An antibody Fv against a putative copper-binding protein from Streptomyces

The surface covered by this antibody was a patch of beta strands and adjoining loops on a putative copper-binding protein from Streptomyces, with small hydrophobic side chains set among polar and charged ones. All structures and binding outcomes here were computed, and none has experimental support.

The target, possibly one domain of a larger protein: MIEGFRFVPQSVTVSVGDSVRWINNDNADHTTTSDGPSWDSGVLTPGRSFTRVFATRGTFTYHCAIHPSMTGTITVQ

The starting Fv: VH: QVQLQQPGAELVKPGASVRLSCKASGYTFTEYLIYWVRQRPGQGLQSIGGIDTDDDETNFNERFKTKATLTVDKSSSIAYLQLNSLTSEDSAVYYCTRMGSIEAGMYRIYWGQGTLVTVSA VL: DIQMTQTTSSLSASLGDRVTISCRASQDISNSLNWYQQKPDGTVKLLIYYANRLYSGVSSRFSGSGSGTDYSLTIKNLEQEDIATYFCQQKSNVPLTFGGGTKLEIK

Predicted complex (target, then binder):
């Protein structure tokens, strides 16, 4: 969930093959953008969502491209 | 409400092929991985493999690599399992399952009811 | 492939008992383990995910524990409705694989 200019929860752990869904609950535009080359939601206007399957083990840090101080982590184990 | 609908039964002859369907509804089909599982009578669950419904990338249990083919029809939200060269050893219940997801802090997973495949002369 | 072993294939217990079902992986799966219940009618239901997290709507009589390669499912205050076969599944690496199952019977 994206709320109050934060990713909530900031750190998420999932298993291989699970999906993560980000929902923008702010009145501002946001993105979920991998720090590496993995994914970029593009702009999520209020109420929009982005869902991604995580098929490979690893630790994936990400941020909002509009508000770079908003950061998060997905751990796939 | 999320559902994975599978036909209840299929009766097929040895040597034939069958294509089993798993129709998804209540969610965006291309956002989740579909996985297939077999259970022979009196036996445990066996993984067949999974398919990424967006890019069609598959993974298979080695045992099923030549027996099974996984495909999807995105426009109708149906995943397919095709089984080739059927023998009596292929008689089983075949389940589809949508892999789990974290949505608003909640973990969610869904299973179909299974299709009973009977291979009989 | 990661092999999942449930050494106990069948277990008999009395109503009200506490039972523990074991599952061992052939390599470290870092808590990426689910527990499923399959009722006699074939219906499969998730009980525990990520080794120790209770699935929504599942009774707190169920709990999961373990780490590394060794995991357990515990059922306390056994009820008639708990007659089922219990499977572990690893989700650390593809292909995702199951244990052989443990059939629970009430004597």
């Amino acid at each position: 969930m994206i709320e109050g200019f934060r990713f909530v929860p900031q750190s998420v752990t999932v298993s291989v093959g699970d999906s993560v869904r980000w929902i923008n609950n702010d009145n501002a535009d946001h993105t979920t953008t991998s720090d590496g080359p993995s994914w970029d939601s593009g702009v999520l206007t209020p109420g929009r969502s982005f869902t991604r399957v995580f098929a490979t083990r690893g630790t994936f840090t990400y941020h909002c491209a509009i508000h770079p101080s908003m950061t998060g982590t997905i751990t796939v184990q | 409400q999320v559902q994975l609908q599978q036909p209840g039964a299929e009766l097929v002859k040895p040597g034939a092929s069958v294509r089993l369907s798993c129709k998804a509804s209540g969610y965006t089909f291309t956002e989740y991985l579909i996985y297939w599982v077999r259970q022979r009578p009196g036996q445990g669950l066996q993984s067949i493999g999974g398919i990424d419904t967006d890019d069609d990338e598959t993974n298979f249990n080695e045992r099923f690599k030549t027996k099974a083919t996984l495909t999807v029809d995105k426009s109708s939200s149906i995943a397919y399992l095709q089984l080739n060269s059927l023998t009596s050893e292929d008689s089983a219940v075949y389940y589809c399952t949508r892999m789990g997801s974290i949505e608003a802090g909640m973990y969610r997973i869904y299973w179909g009811q299974g299709t009973l495949v009977t291979v009989s002369a | 492939d990661i092999q999942m072993t449930q050494t106990t294939s069948s277990l008999s217990a009395s109503l009200g008992d506490r039972v523990t079902i074991s599952c061992r992986a052939s390599q470290d799966i870092s808590n990426s383990l689910n527990w499923y219940q399959q009722k006699p009618d074939g219906t499969v239901k998730l009980l525990i995910y990520y080794a120790n997290r209770l699935y929504s709507g599942v009774s707190s009589r169920f709990s999961g524990s373990g780490s590394g390669t060794d995991y357990s499912l515990t059922i306390k205050n056994l009820e008639q409705e708990d007659i089922a076969t219990y499977f572990c599944q690893q989700k650390s690496n593809v292909p995702l694989t199951f244990g052989g199952g443990t059939k629970l019977e009430i004597k």

Residues are numbered sequentially along each chain, not by an antibody scheme. The heavy-chain CDR3 ran alongside target Ser19 and Arg21, backbone to backbone, while light-chain Lys91 formed a salt bridge with target Asp18. Each variant was built on the baseline, the best design up to that point.

The first change put histidine in place of light-chain Ser92, which hydrogen-bonded to the backbone of target Gln77. This was predicted to favor binding, and the variant became the baseline. His92 kept that bond, packed against target Arg57 and engaged it through a backbone hydrogen bond, and light-chain Asn93 also bonded to Arg57. Bringing this arginine into the interface probably explained the gain.

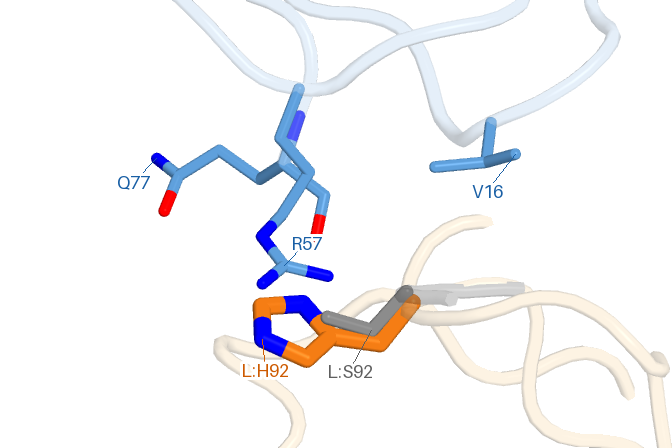
Histidine in place of light-chain Ser92, near target Arg57 and Gln77, with the old side chain gray, the new one orange and target residues blue. Throughout, dashed lines are the polar contacts of just the one model drawn; the discussion ignores those that don't recur across predictions.

Next came leucine in place of heavy-chain Gly100, whose backbone paired with target Ser19, together with tryptophan in place of light-chain His92, which lay against target Arg57 and Gln77. The predicted verdict was much worse binding. The variant could not be placed on the target with confidence, leaving no contacts to interpret and no way to divide the blame.

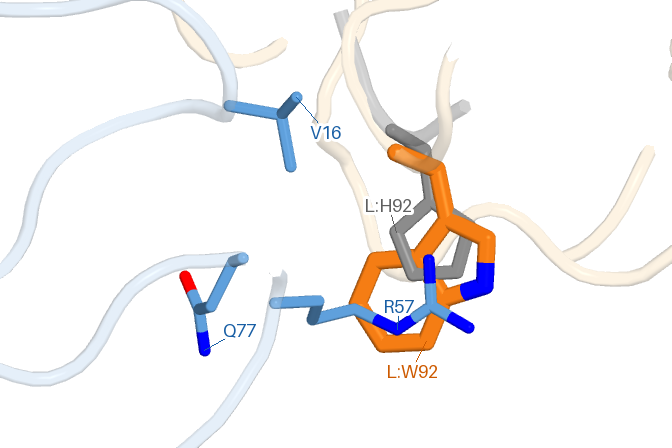
Tryptophan in place of light-chain His92, with target Val16, Arg57 and Gln77.

Another pair put methionine in place of heavy-chain Glu103, which rested on target Arg21, and tryptophan in place of light-chain Val94, which only grazed target Val16. This yielded a binder expected to grip more firmly, and both changes were kept. Met103 reached target Ile23 as well as Arg21. Trp94 spread over target Val16, Gly17 and Ala55 and hydrogen-bonded to the Ala55 backbone. Both plausibly buried more nonpolar surface, though this variant could not separate their contributions.

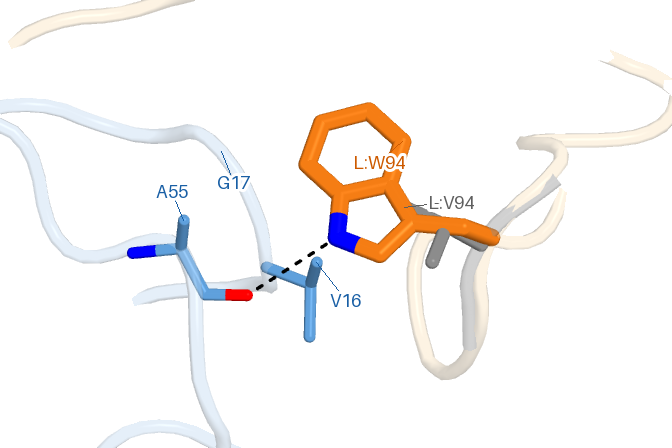
Tryptophan in place of light-chain Val94, with target Val16, Gly17 and Ala55.

Glycine then went in place of heavy-chain Glu31, which packed on and hydrogen-bonded to target Thr51 and made a backbone bond to Ser19. Applied to the baseline, it strongly favored predicted binding and was carried forward. The Ser19 bond survived and the Thr51 contacts vanished. Heavy-chain Leu33 took over from Met99 against target Gly17, and heavy-chain Asp52 met target Val53. Perhaps the glutamate had cost more to bury than its contacts repaid, or glycine let the loop settle better.

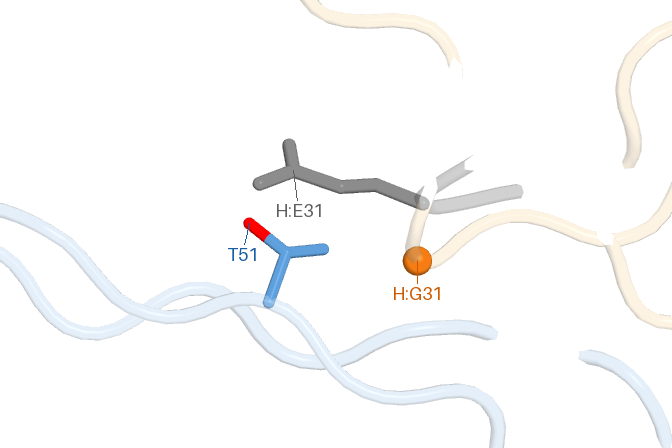
Glycine in place of heavy-chain Glu31, beside target Thr51.

Aspartate was tried in place of light-chain Ser30, which leaned on target Gln77. The variant was expected to bind on par with the baseline and was not kept. Asp30 made the same contact, and its charge apparently found no partner.

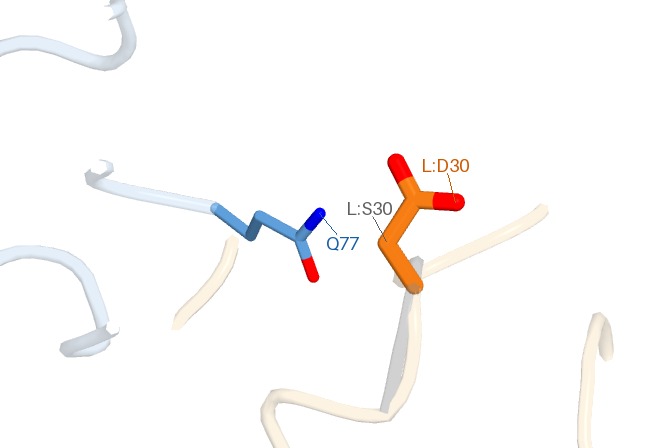
Aspartate in place of light-chain Ser30, beside target Gln77.

Glutamate went in place of heavy-chain Ile102, which packed on target Val12 and Val20 and paired its backbone with Ser19 and Arg21. This change disfavored binding in the prediction. The backbone bonds held, but the side chain now lay on target Val14, and light-chain Tyr50 lost its packing on target Gln77. A carboxylate was probably a poor fit among valines.

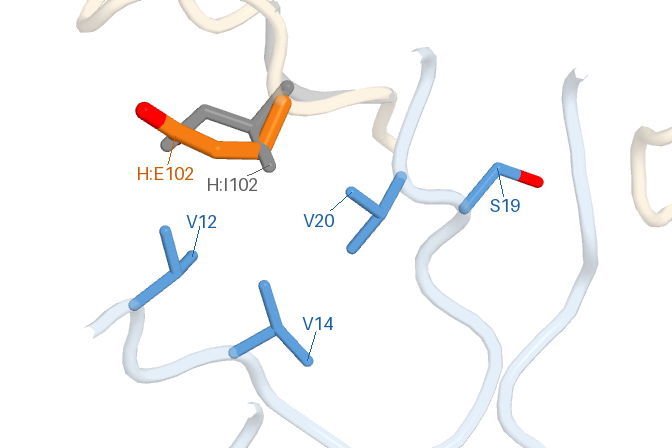
Glutamate in place of heavy-chain Ile102, with target Val12, Val14, Ser19 and Val20.

Valine in place of the same heavy-chain Ile102 also tested that contact with the target valines. Here the computed verdict was steady, and isoleucine stayed. Val102 likewise kept the backbone bonds and traded Val12 and Val20 for Val14, which suggested that glutamate had suffered from its charge more than from the shift in packing.

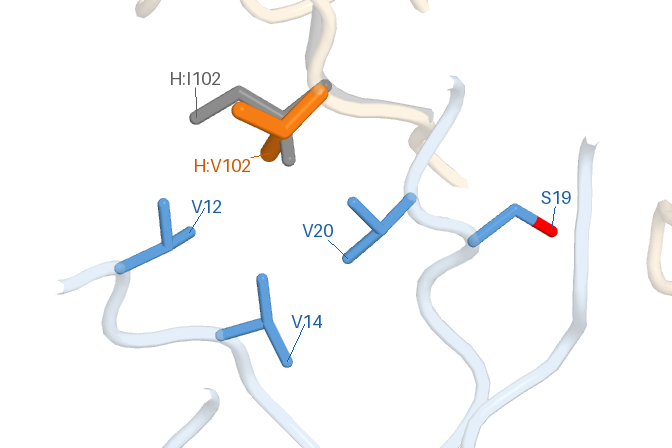
Valine in place of heavy-chain Ile102, with target Val12, Val14, Ser19 and Val20.

Glutamate in place of heavy-chain Met103, which covered target Arg21 and Ile23, restored the original residue. The resulting binder was predicted to grip about as firmly, and methionine stayed. A salt bridge to Arg21 seemed to offset lost packing on target Ile23, Val20 and Met1. By inference, light-chain Trp94 had supplied most of the earlier paired gain.

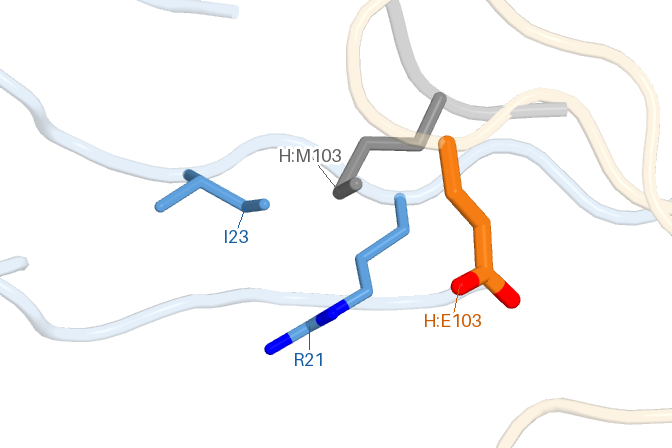
Glutamate in place of heavy-chain Met103, with target Arg21 and Ile23.

Arginine was put in place of light-chain Leu96, which just brushed target Val16. On this baseline it strongly disfavored modelled binding. Arg96 hydrogen-bonded to the Val16 backbone, and light-chain His92 gained a bond to target Arg57, but heavy-chain Leu33 came off target Gly17 and light-chain Tyr50 off Gln77. This position usually lies where the two variable domains meet, and a long, charged side chain was probably costly to bury there.

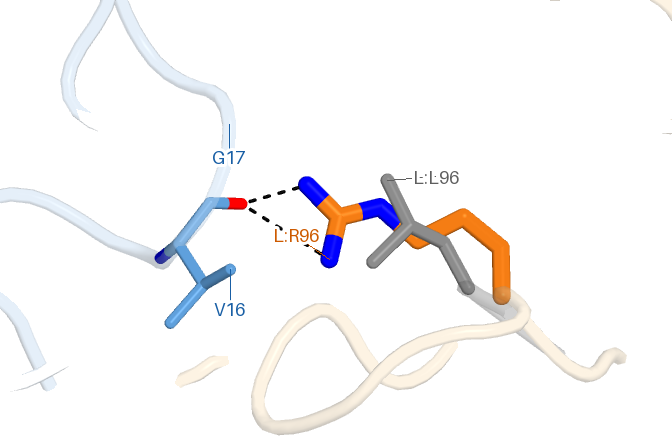
Arginine in place of light-chain Leu96, with target Val16 and Gly17.

Lysine in place of heavy-chain Gly100 altered a residue that met target Ser19 through backbone alone. The variant was expected to bind far more weakly than the baseline. As with the variant carrying leucine here, no reliable binding position emerged. The close approach of the two backbones may have left no room for a large side chain, or required a conformation that favored glycine.

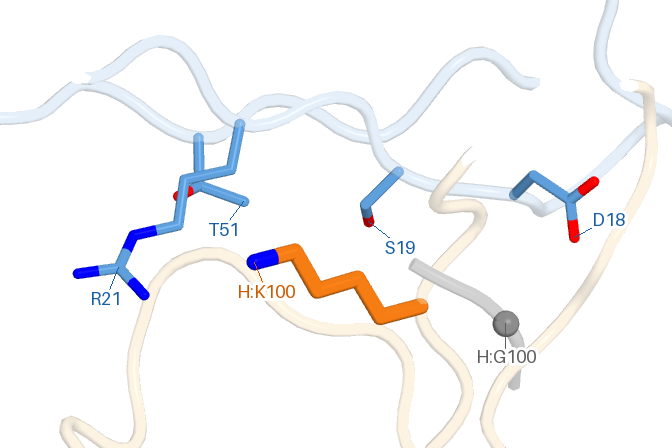
Lysine in place of heavy-chain Gly100, laid onto the earlier design's pose, with target Asp18, Ser19, Arg21 and Thr51.

Glycine went in place of heavy-chain Tyr32, which lay across target Ser19 and Thr51. The change was computed to disfavor binding. Gly32 scarcely reached the target, and although heavy-chain Ser101 gained a hydrogen bond to Ser19, heavy-chain Gly31 lost its own. The ring had probably both covered the strands and steadied its loop.

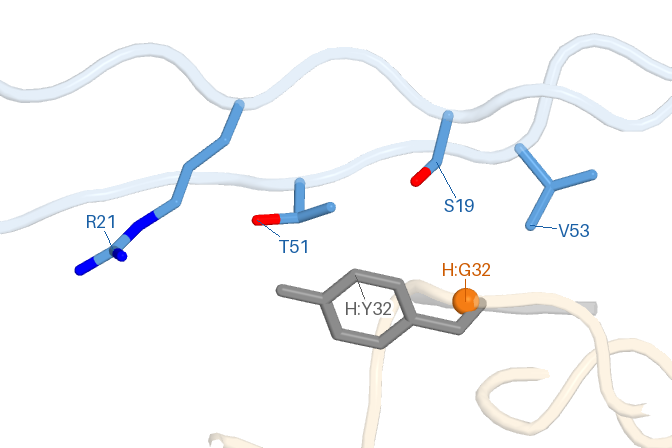
Glycine in place of heavy-chain Tyr32, with target Ser19, Arg21, Thr51 and Val53.

Phenylalanine in place of heavy-chain Gly31, backbone-bonded to target Ser19, was combined with histidine in place of light-chain Arg53, in faint contact with target Thr13. Predicted binding worsened greatly. Phe31 kept the bond and packed on target Thr51, while His53 made no lasting contact. Heavy-chain Leu33 lost target Gly17 to Met99, and heavy-chain Asp52 left target Val53, undoing the rearrangement seen with glycine. That pointed toward bulk at position 31, though the histidine could not be cleared.

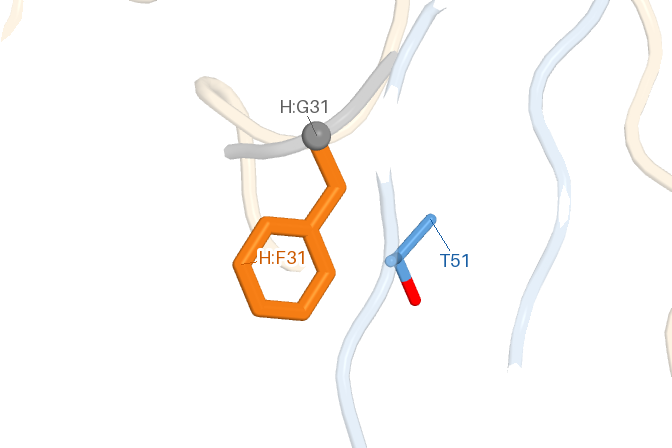
Phenylalanine in place of heavy-chain Gly31, beside target Thr51.

Isoleucine was tried in place of heavy-chain Tyr107, which packed on and hydrogen-bonded to target Asp18. It yielded a binder expected to grip less firmly. Ile107 hardly touched Asp18, and a new bond to that aspartate from the heavy-chain Gly100 backbone did not compensate. The tyrosine's reach and hydroxyl presumably suited the carboxylate better.

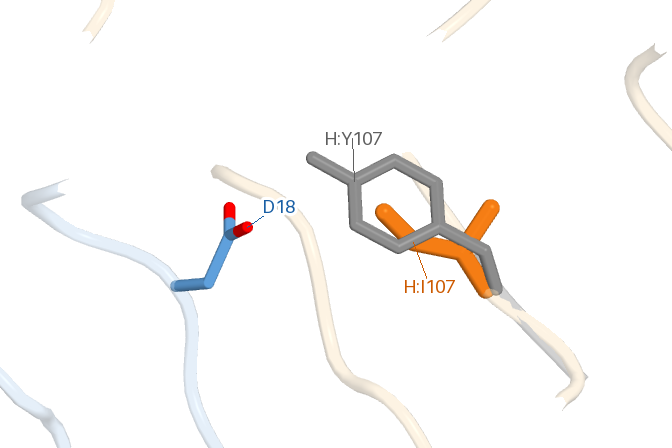
Isoleucine in place of heavy-chain Tyr107, beside target Asp18.

Valine in place of light-chain Leu96 shortened the side chain that brushed target Val16. Applied to the baseline, it was neutral for predicted binding, and leucine stayed. Val96 had no consistent target contact, and heavy-chain Met99 replaced Leu33 against target Gly17. Leu33 thus left Gly17 at no evident cost, so arginine's penalty more likely came from its size or charge.

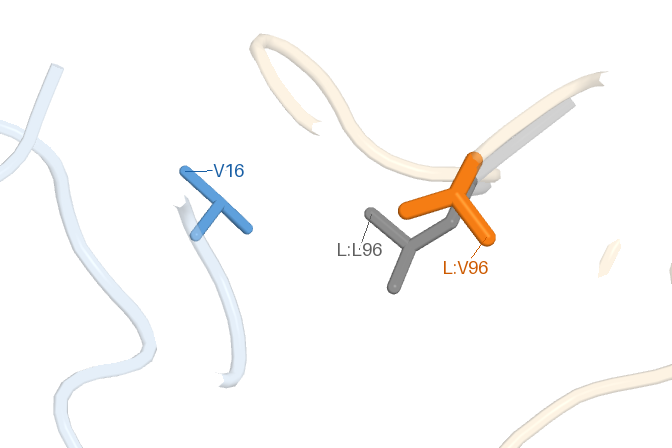
Valine in place of light-chain Leu96, near target Val16.

Methionine was put in place of heavy-chain Tyr32, the ring over target Ser19 and Thr51. The variant was expected to show weaker binding than the baseline. Met32 held Thr51 but lost Ser19, so a flexible chain apparently could not cover what the flat ring did.

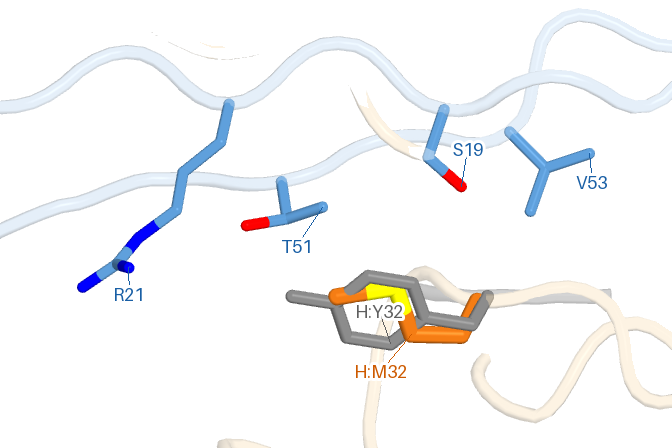
Methionine in place of heavy-chain Tyr32, with target Ser19, Arg21, Thr51 and Val53.

Tryptophan went in place of heavy-chain Leu33, which packed on target Gly17 and Val53. This change heavily disfavored binding in the model. Trp33 kept Val53 and reached target Ala55, but ceded Gly17 to heavy-chain Met99, and heavy-chain Asp52 lost Val53. The indole may have crowded a surface that light-chain Trp94 already occupied, although the contacts alone did not explain so large a drop.

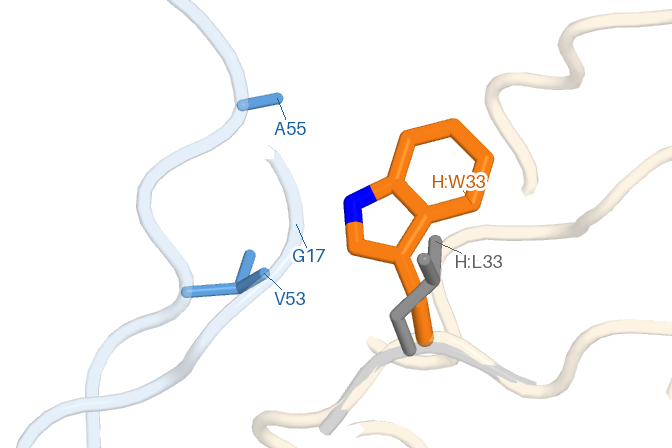
Tryptophan in place of heavy-chain Leu33, with target Gly17, Val53 and Ala55.

The best design therefore carried heavy-chain Gly31 and Met103 with light-chain His92 and Trp94. Its interface was modelled with confidence, and it was predicted to bind far better than the starting Fv.

Its sequence: VH: QVQLQQPGAELVKPGASVRLSCKASGYTFTGYLIYWVRQRPGQGLQSIGGIDTDDDETNFNERFKTKATLTVDKSSSIAYLQLNSLTSEDSAVYYCTRMGSIMAGMYRIYWGQGTLVTVSA VL: DIQMTQTTSSLSASLGDRVTISCRASQDISNSLNWYQQKPDGTVKLLIYYANRLYSGVSSRFSGSGSGTDYSLTIKNLEQEDIATYFCQQKHNWPLTFGGGTKLEIK

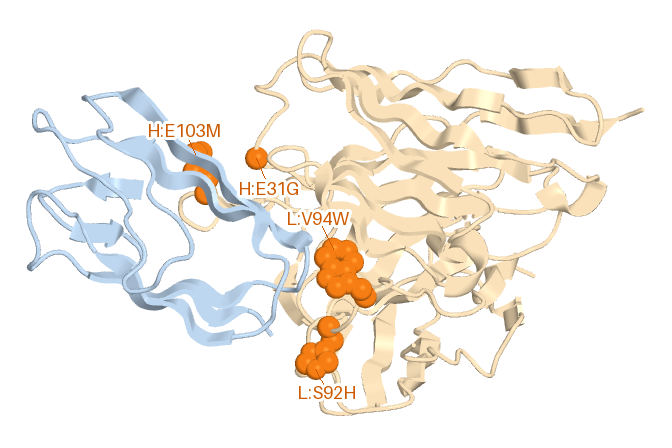
The whole final complex, with the target pale blue, the binder pale orange and the side chains that differ from the start as orange spheres.

Overall, the predictions favored a binder that paired its backbone with target Ser19 and Arg21, with glycine at heavy-chain 100 and an aliphatic residue at 102. Around that pairing, the heavy chain did best with glycine at 31, tyrosine at 32 over target Ser19 and Thr51, leucine at 33 on target Val53, and tyrosine at 107 against target Asp18. On the light chain, they favored histidine at 92 beside target Arg57 and, less directly, tryptophan at 94 over target Val16, Gly17 and Ala55. Light-chain Lys91 and Ser32 also made polar contacts but were never varied.

There was latitude for methionine or glutamate at heavy-chain 103, serine or aspartate at light-chain 30, and leucine or valine at light-chain 96. The predictions argued against charge at heavy-chain 102 or light-chain 96, removing either tested tyrosine, and added bulk at heavy-chain 100, 33 and probably 31.